# Editing a minibinder against an Aphidius gifuensis odorant-binding protein

The target is an odorant-binding protein from Aphidius gifuensis.

Target sequence: MKFIFLFLTFAILVYNVKAQTAAGLIRLQAANRLCRQQNGIDRSLINRARQGEFIDNNPKFDCYVGCLLQQLGLTYDDGSLDVNTAVNMVPLTSPSHDQIVNAMSTCGNQRGNDKCSTAHLLYSCMHQNNIPVQALG

Starting binder: QKELEKKIEELEEKKLLLIALQLFHHLLALMFLEDVIYYAYMNYKDDDDKIDKIIPAAKAVVIPYFKLVDAVYGKMIKEVEEKIKEAKKKL

Modelled complex:
Amino acid sequence: MKFIFLFLTFAILVYNVKAQTAAGLIRLQAANRLCRQQNGIDRSLINRARQGEFIDNNPKFDCYVGCLLQQLGLTYDDGSLDVNTAVNMVPLTSPSHDQIVNAMSTCGNQRGNDKCSTAHLLYSCMHQNNIPVQALG
Amino acid sequence: QKELEKKIEELEEKKLLLIALQLFHHLLALMFLEDVIYYAYMNYKDDDDKIDKIIPAAKAVVIPYFKLVDAVYGKMIKEVEEKIKEAKKKL
Repeated sequence: MKFIFLFLTFAILVYNVKAQTAAGLIRLQAANRLCRQQNGIDRSLINRARQGEFIDNNPKFDCYVGCLLQQLGLTYDDGSLDVNTAVNMVPLTSPSHDQIVNAMSTCGNQRGNDKCSTAHLLYSCMHQNNIPVQALG
Repeated sequence: QKELEKKIEELEEKKLLLIALQLFHHLLALMFLEDVIYYAYMNYKDDDDKIDKIIPAAKAVVIPYFKLVDAVYGKMIKEVEEKIKEAKKKL
């Protein structure tokens, strides 16, 4: 019976790791869907942004970014980035972990007039630091 | 006697093994569903229609598997429990 106990313990550990990953992906997809629908963002715009195109002069996209950050619990009430929470969400296994963390620390202290304009400043700054939008969501 | 008590102990160990195997099959099915979720969101995260089709399709495979596992192991566990009950009556 020692063998079956070790086998079950290992299986439960693997299950828990997979469940945490799945829960995070579900939360991310739900936030993405909600914020796309609320701000009238079509799929082609998101694909362009994920391929590295800088989406400029687009208030709907700015509000989409702000909505996404808020839904993921990454902003304070005023829409500014909670840098510590955001940094802790970046997987240690990410190939760009240090680059993303440094960019968040550099870009995360900016403030606009509202949640959407604050999100634009963050997005613009992260793009200048070569962090594509797919790294955020 | 001592032989009967040993038989009861062996039956109790068999019962525990069957319960552990049933749980393991449940974990396998859940891990499959977690893998489908990972695949779906990695490949189709902005495609709401495909997400809405893939997850229910995976559940449609997993649910009958749970029912089969519960039926098979439930029957085997019940049979072992009856043998334990009968052996204890002779004690």

Every structure and effect on binding described here is computed rather than measured.

## Trial 1

Together, L27F, E34S, Y41F and D52N are computed to be strongly unfavorable. In the starting design, binder Leu27, Glu34 and Tyr41 lie along the target's helical stretch from Ala11 to Gln29, and Asp52 pairs with target Arg33. The variant has no reliable pose, so the damage cannot be traced to one edit.

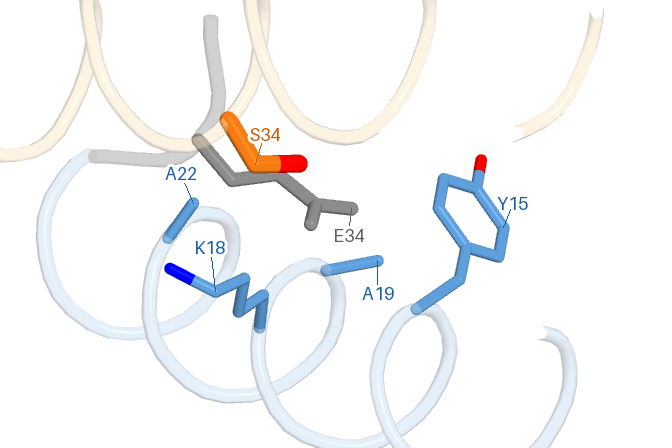
E34S beside target Tyr15, Lys18, Ala19 and Ala22, with the old side chain gray, the new one orange and target residues blue. Here and below, any dashes link polar atoms that lie close in one sampled model; the text counts only contacts that most of the models share.

## Trial 2

K45P, in the loop after the binder's first helix, is computed to be favorable and becomes the baseline. Lys45 holds a positive charge close to target Arg50. Proline still rests against that arginine, and its backbone accepts hydrogen bonds from target Gln29 and Asn32. Relief of charge repulsion probably helps, as may a stiffer loop.

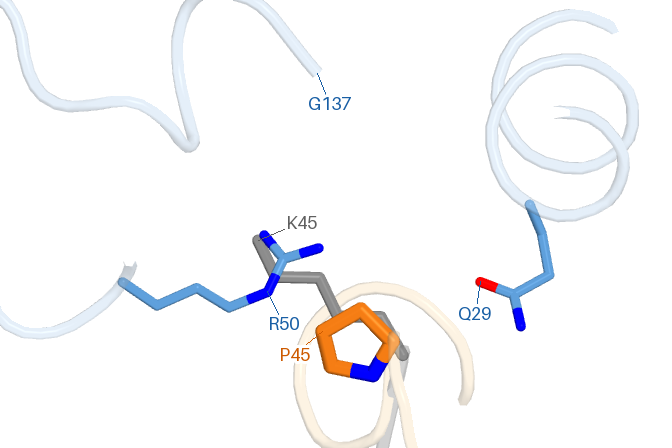
K45P with target Gln29, Arg50 and Gly137.

## Trial 3

The pair E34A and Y38V is computed to be favorable, and both edits are carried forward. Binder Glu34 spans target Tyr15, Lys18, Ala19 and Ala22, whereas alanine touches only Lys18. Valine retains Tyr38's contact with target Leu25 and trades Thr21 for Ala22. Binder Asp35 now also packs against target Lys18, although hydrogen bonds to target Ala19 and Gln29 disappear. Smaller side chains may let the helices settle together, but neither edit is tested alone.

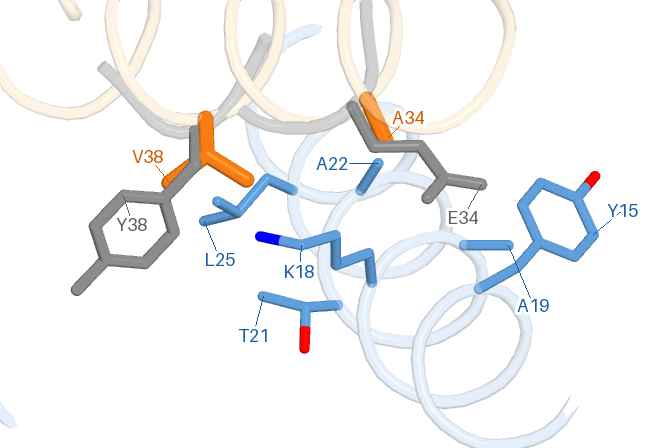
E34A and Y38V with target Tyr15, Lys18, Ala19, Thr21, Ala22 and Leu25.

## Trial 4

F24Y is computed to be neutral, leaving the baseline unchanged. The binder's ring shifts from target Phe7 to Ala11, with no hydrogen bond seen for the added hydroxyl. One nonpolar contact seems to substitute for another.

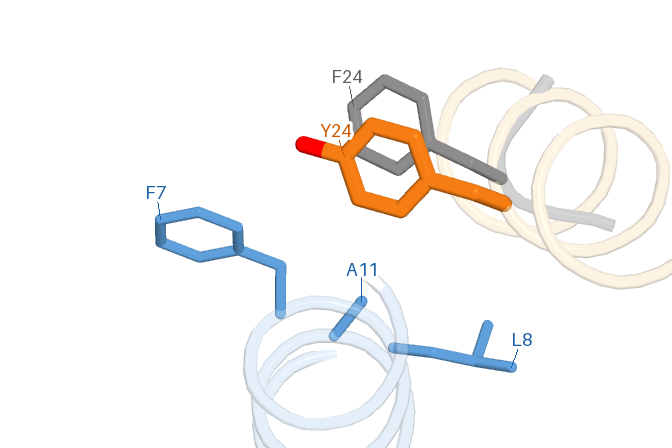
F24Y with target Phe7, Leu8 and Ala11.

## Trial 5

L27A is computed to be unfavorable and is dropped. Binder Leu27 sits against target Ala11, Ile12 and Tyr15, while alanine only grazes Tyr15. Binder Leu23 also loses target Leu8. Pro45 in the binder's loop regains its hydrogen bond to target Gln29, but that apparently cannot make up for the missing hydrophobic bulk.

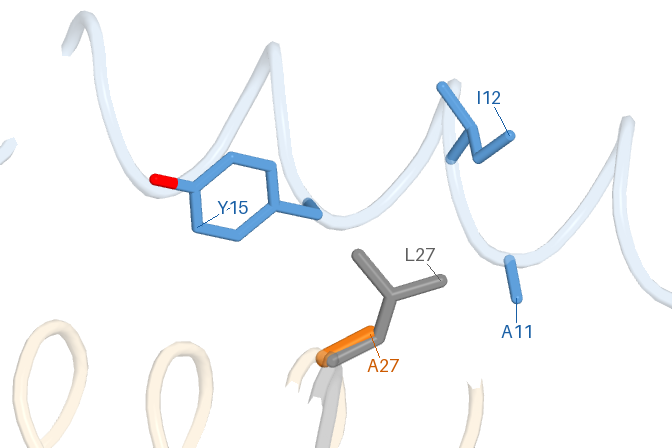
L27A with target Ala11, Ile12 and Tyr15.

## Trial 6

Combining D48Q and D52W is computed to be strongly unfavorable. Both aspartates, on the binder's second helix, form salt bridges with target Arg33, and Asp48 also reaches Arg36. Glutamine merely brushes Arg33, tryptophan finds no lasting partner, and the binder's loop loses its hydrogen bonds to target Asn32. These arginines appear to need negative charge opposite them.

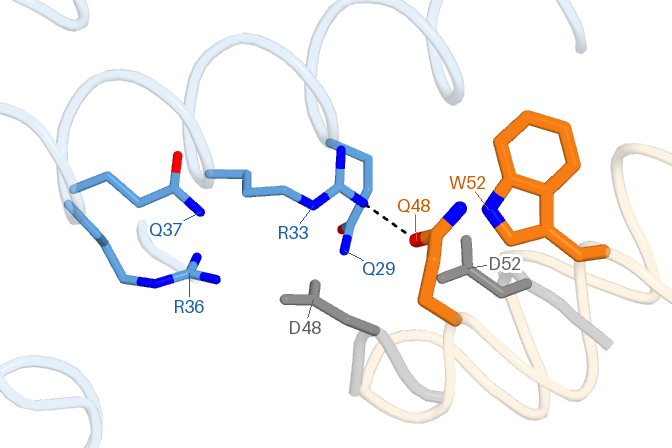
D48Q and D52W with target Gln29, Arg33, Arg36 and Gln37.

## Trial 7

The set E13Q, L23A, D46N and D47S is computed to be unfavorable. Binder Gln13 makes fuller contact with target Met1, but Ala23 scarcely reaches target Leu8. In the loop, Asn46 replaces salt bridges to target Arg36 and Arg50 with hydrogen bonds to Arg43 and Asn47. Ser47 gives up the salt bridge to Arg43, which binder Asp48 picks up. Lost charge and lost packing could both contribute.

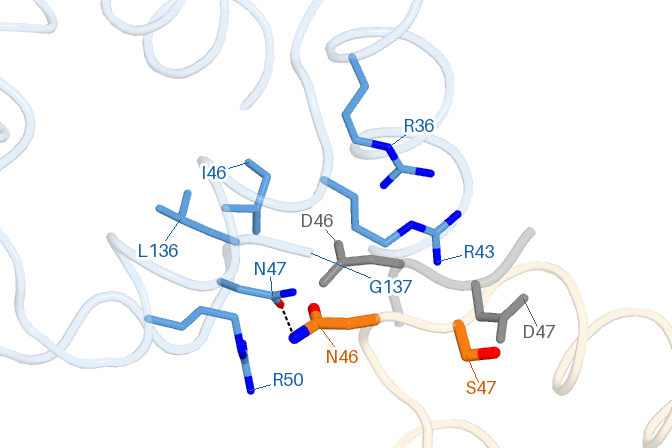
D46N and D47S with target Arg36, Arg43, Ile46, Asn47 and Arg50.

## Trial 8

L27N, D35G, Y41S and D52T give a variant computed to be strongly unfavorable, with no dependable placement on the target. The edits remove the binder's leucine from target Ala11, Ile12 and Tyr15, its tyrosine from Leu25, Leu28 and Gln29, and the charges facing Lys18 and Arg33. Any of these losses might matter.

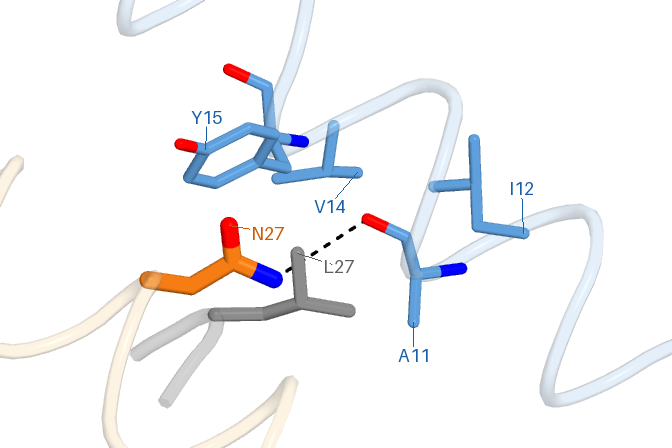
L27N with target Ala11, Ile12, Val14 and Tyr15.

## Trial 9

F24Y with L30M is computed to be neutral, and neither is adopted here. Binder Tyr24 stays on target Phe7, and Met30 covers target Tyr15 as leucine does. Both swaps roughly preserve size and hydrophobic surface, which fits the result.

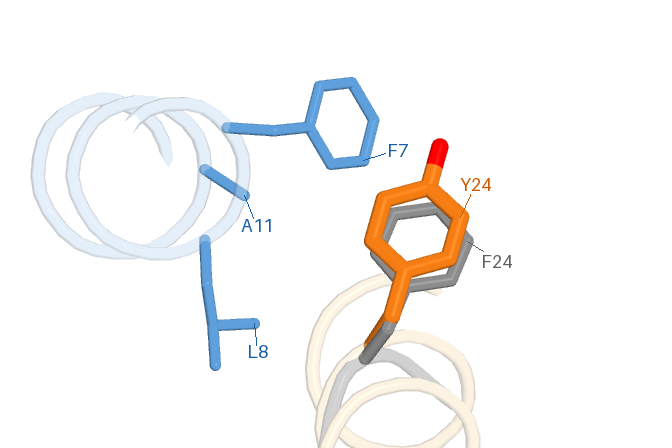
F24Y with target Phe7, Leu8 and Ala11.

## Trial 10

Pairing L27V with D35V is computed to be strongly unfavorable. Valine shortens the binder's reach toward target Ala11, Ile12 and Tyr15, and it cannot replace Asp35's salt bridge to target Lys18. It also suits a helix less well than leucine. With no trustworthy pose, these remain possible explanations only.

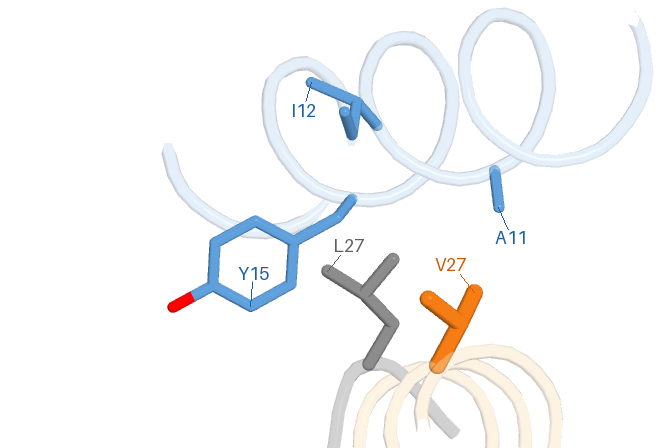
L27V with target Ala11, Ile12 and Tyr15.

## Trial 11

Made together, M31L, A34L, D35G and P45N are computed to be strongly unfavorable. The first three alter binder residues that all meet target Lys18, adding bulk at 34 and removing the charge at 35. The fourth replaces the loop proline beside target Asn32 and Arg50. The model cannot place this variant with confidence, so the causes stay entangled.

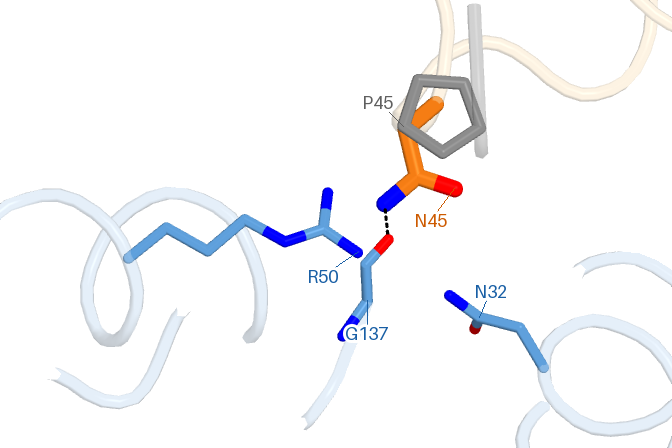
P45N with target Asn32, Arg50 and Gly137.

## Trial 12

The combination of L27A, L30F, M31V and D46Q is computed to be strongly unfavorable. Binder Ala27 has no stable contact, Phe30 remains on target Tyr15, and Val31 loses the contact methionine makes with target Val14. Gln46 hydrogen-bonds to target Arg36 but forms neither of aspartate's salt bridges. L27A is already costly alone, and the other edits appear to deepen the loss.

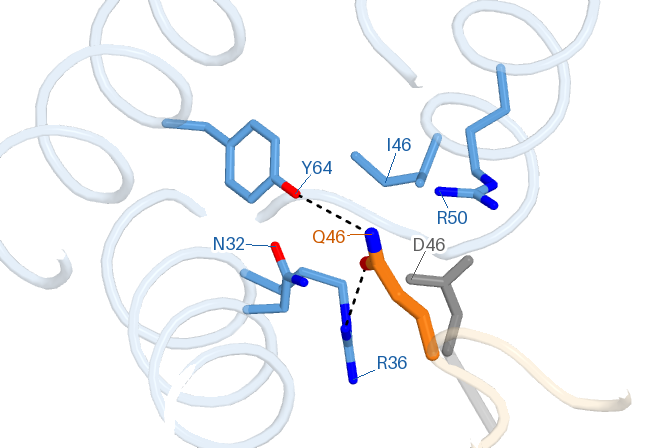
D46Q with target Asn32, Arg36, Ile46 and Arg50.

## Trial 13

Q1S, E13D, F24Y and I51F are jointly computed to be favorable, and all four enter the baseline. Binder Ser1 stays off the interface, Asp13 meets target Met1 more fully, and Tyr24 spans target Phe7 and Ala11. Phe51 lies against target Gln29, as isoleucine does. Binder Asp48 gains a hydrogen bond to Gln29, while Val38 loses target Ala22. Since F24Y alone is neutral, the gain probably involves the other edits, though none can be singled out.

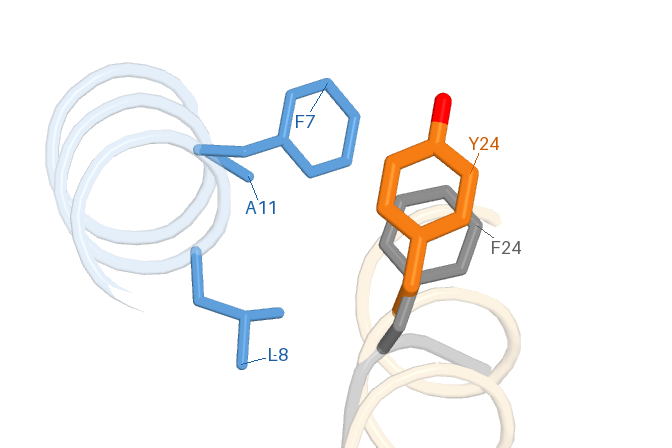
F24Y with target Phe7, Leu8 and Ala11.

## Trial 14

Y24H, L30S, Y41R and D48I are computed to be strongly unfavorable as a group, yielding no credible pose. Histidine and serine offer less hydrophobic surface to target Phe7, Ala11 and Tyr15. Arginine replaces a binder tyrosine that lies on target Leu25, Leu28 and Gln29 and hydrogen-bonds to the Gly137 backbone. Isoleucine removes the charge facing target Arg33 and Arg36. Their separate costs are unknown.

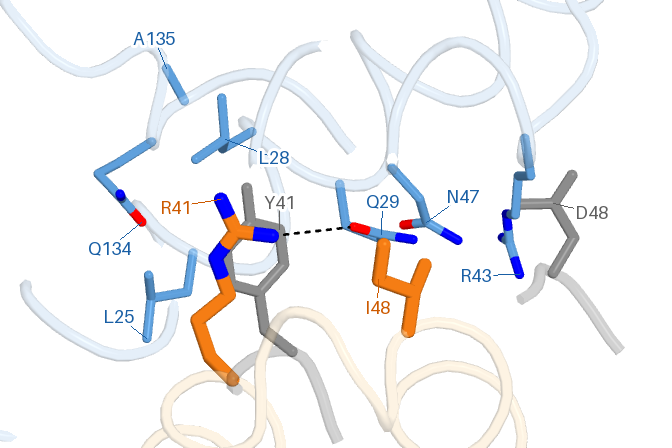
Y41R and D48I with target Leu25, Leu28, Gln29, Arg43 and Asn47.

## Trial 15

With L17Q, M31V, D35T and D52E, the change is computed to be strongly unfavorable. The binder now offers a polar group to target Ile4, a shorter side chain to Val14 and Tyr15, and no counter-charge at 35 for Lys18. Glu52 at least preserves the charge that pairs with target Arg33. The pose is too uncertain to show which contacts survive.

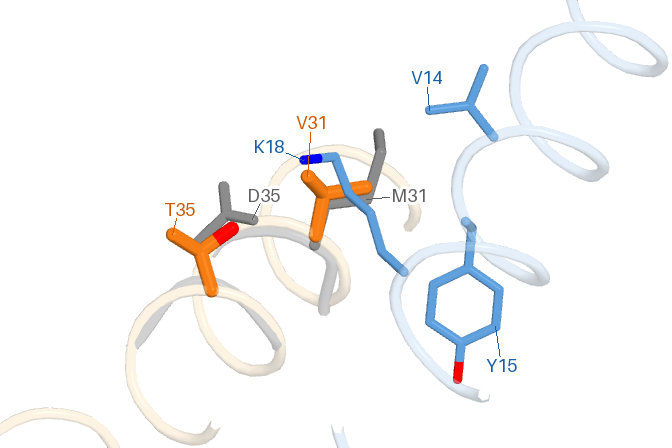
M31V and D35T, with the variant laid onto the baseline's pose beside target Val14, Tyr15 and Lys18.

## Trial 16

On its own, A34K is computed to be unfavorable and is not kept. Where alanine touches only target Lys18, lysine extends across Tyr15, Lys18, Ala19 and Ala22. Binder Met31 gains target Ala11, while Leu23 loses target Leu8. The wider contact brings no benefit, perhaps because a long side chain crowds the helices or its charge repels Lys18.

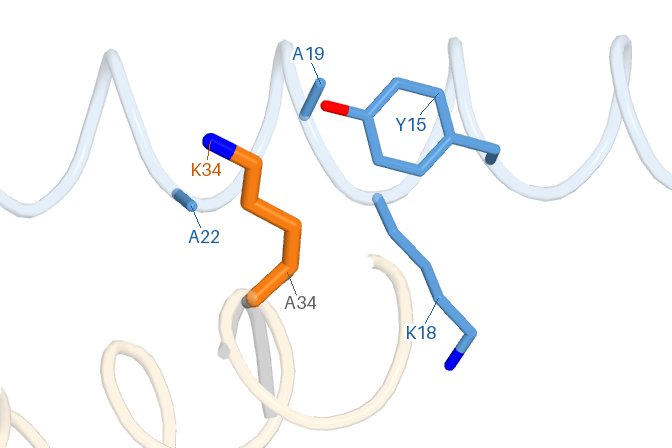
A34K with target Tyr15, Lys18, Ala19 and Ala22.

## Trial 17

The edits L16N, A34P, I37V and P45N are computed to be strongly unfavorable. Binder Asn16 has little hold on target Met1, whereas Val37 retains target Ala22 and Ile26. Pro34 reaches target Tyr15, Lys18 and Ala19, but a proline may distort the helix, and binder Leu27 does lose Tyr15. Asn45 bonds through its backbone to target Arg43 instead of Asn32, suggesting that the loop shifts too.

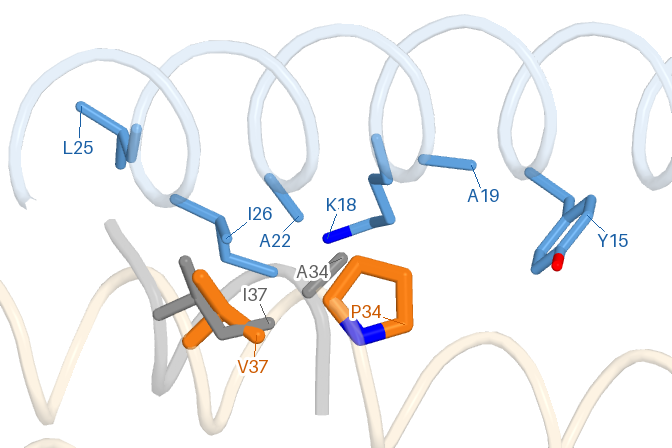
A34P and I37V with target Tyr15, Lys18, Ala19, Ala22, Leu25 and Ile26.

## Trial 18

K2H plus A29G is computed to be neutral, so the baseline stands. Both positions belong to the binder's first helix, and neither engages the target consistently before or after the edits.

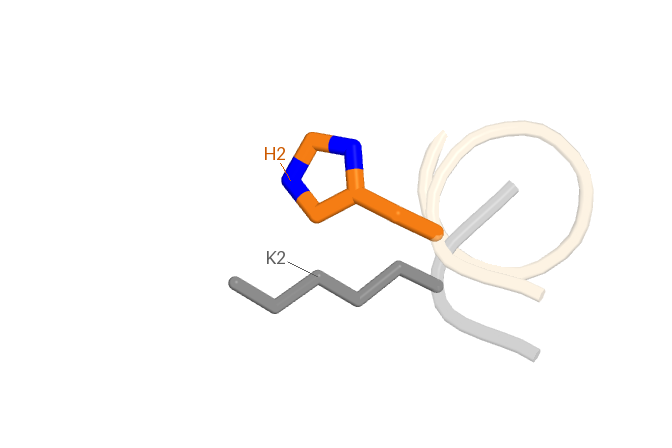
K2H, with no target residue near enough to be drawn.

## Trial 19

Taken together, Y24F, L30E, D46E and D48E are computed to be strongly unfavorable. Binder Phe24 holds target Phe7 but not Ala11, and Glu30 sets a charge against target Tyr15. Glu48 maintains the salt bridges to target Arg33 and Arg36 and adds Arg43. Glu46, however, loses those to Arg36 and Arg50, and binder Pro45 leaves target Asn32 and Arg50. Side-chain length may matter in this loop, although L30E could also be responsible.

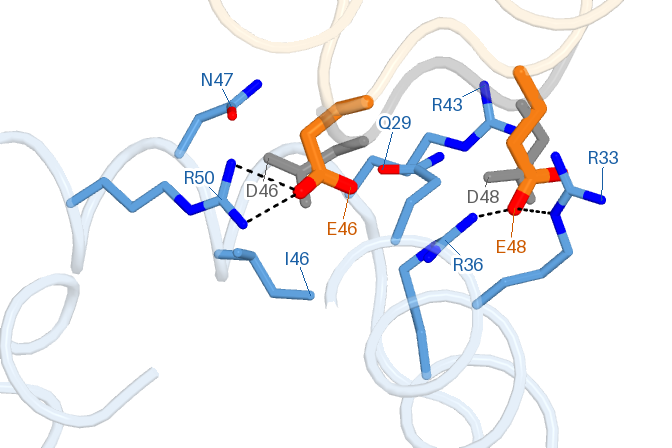
D48E and D46E with target Gln29, Arg33, Arg36, Arg43, Asn47 and Arg50.

## The resulting design

The best design is the baseline from trial 13, carrying Q1S, E13D, F24Y, E34A, Y38V, K45P and I51F. It is computed to be far more favorable than the start, and its interface is predicted with confidence.

Final binder: SKELEKKIEELEDKKLLLIALQLYHHLLALMFLADVIVYAYMNYPDDDDKFDKIIPAAKAVVIPYFKLVDAVYGKMIKEVEEKIKEAKKKL

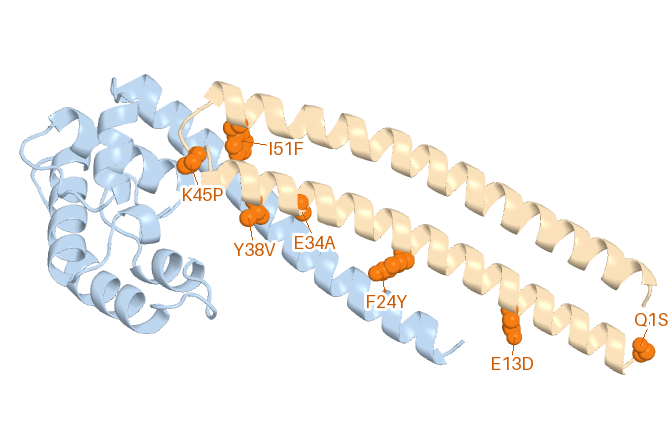
The whole final complex, with the target pale blue, the binder pale orange and side chains that differ from the start as orange spheres.

## What this target wants

The predictions favor a long hydrophobic face on the binder's first helix, following the target from Met1 to Leu28. Binder Leu27 has the clearest individual support, with Leu17, Leu23, Leu30, Met31, Ile37 and Tyr41 extending the surface. Position 24 accepts phenylalanine or tyrosine, and methionine appears tolerated at 30. The smaller pair Ala34 and Val38 is preferred to glutamate and tyrosine.

They also favor acidic partners for the target's basic residues: binder Asp35 for Lys18, and Asp46, Asp47, Asp48 and Asp52 for the cluster of Arg33, Arg36, Arg43 and Arg50. Every variant that alters one of these aspartates fares worse, though always alongside other edits. At binder position 45, proline is preferred to lysine.

The predictions argue against shrinking binder Leu27, placing lysine at 34 or 45 near the target's own positive charges, and, less directly, removing the aspartates or making the hydrophobic face polar.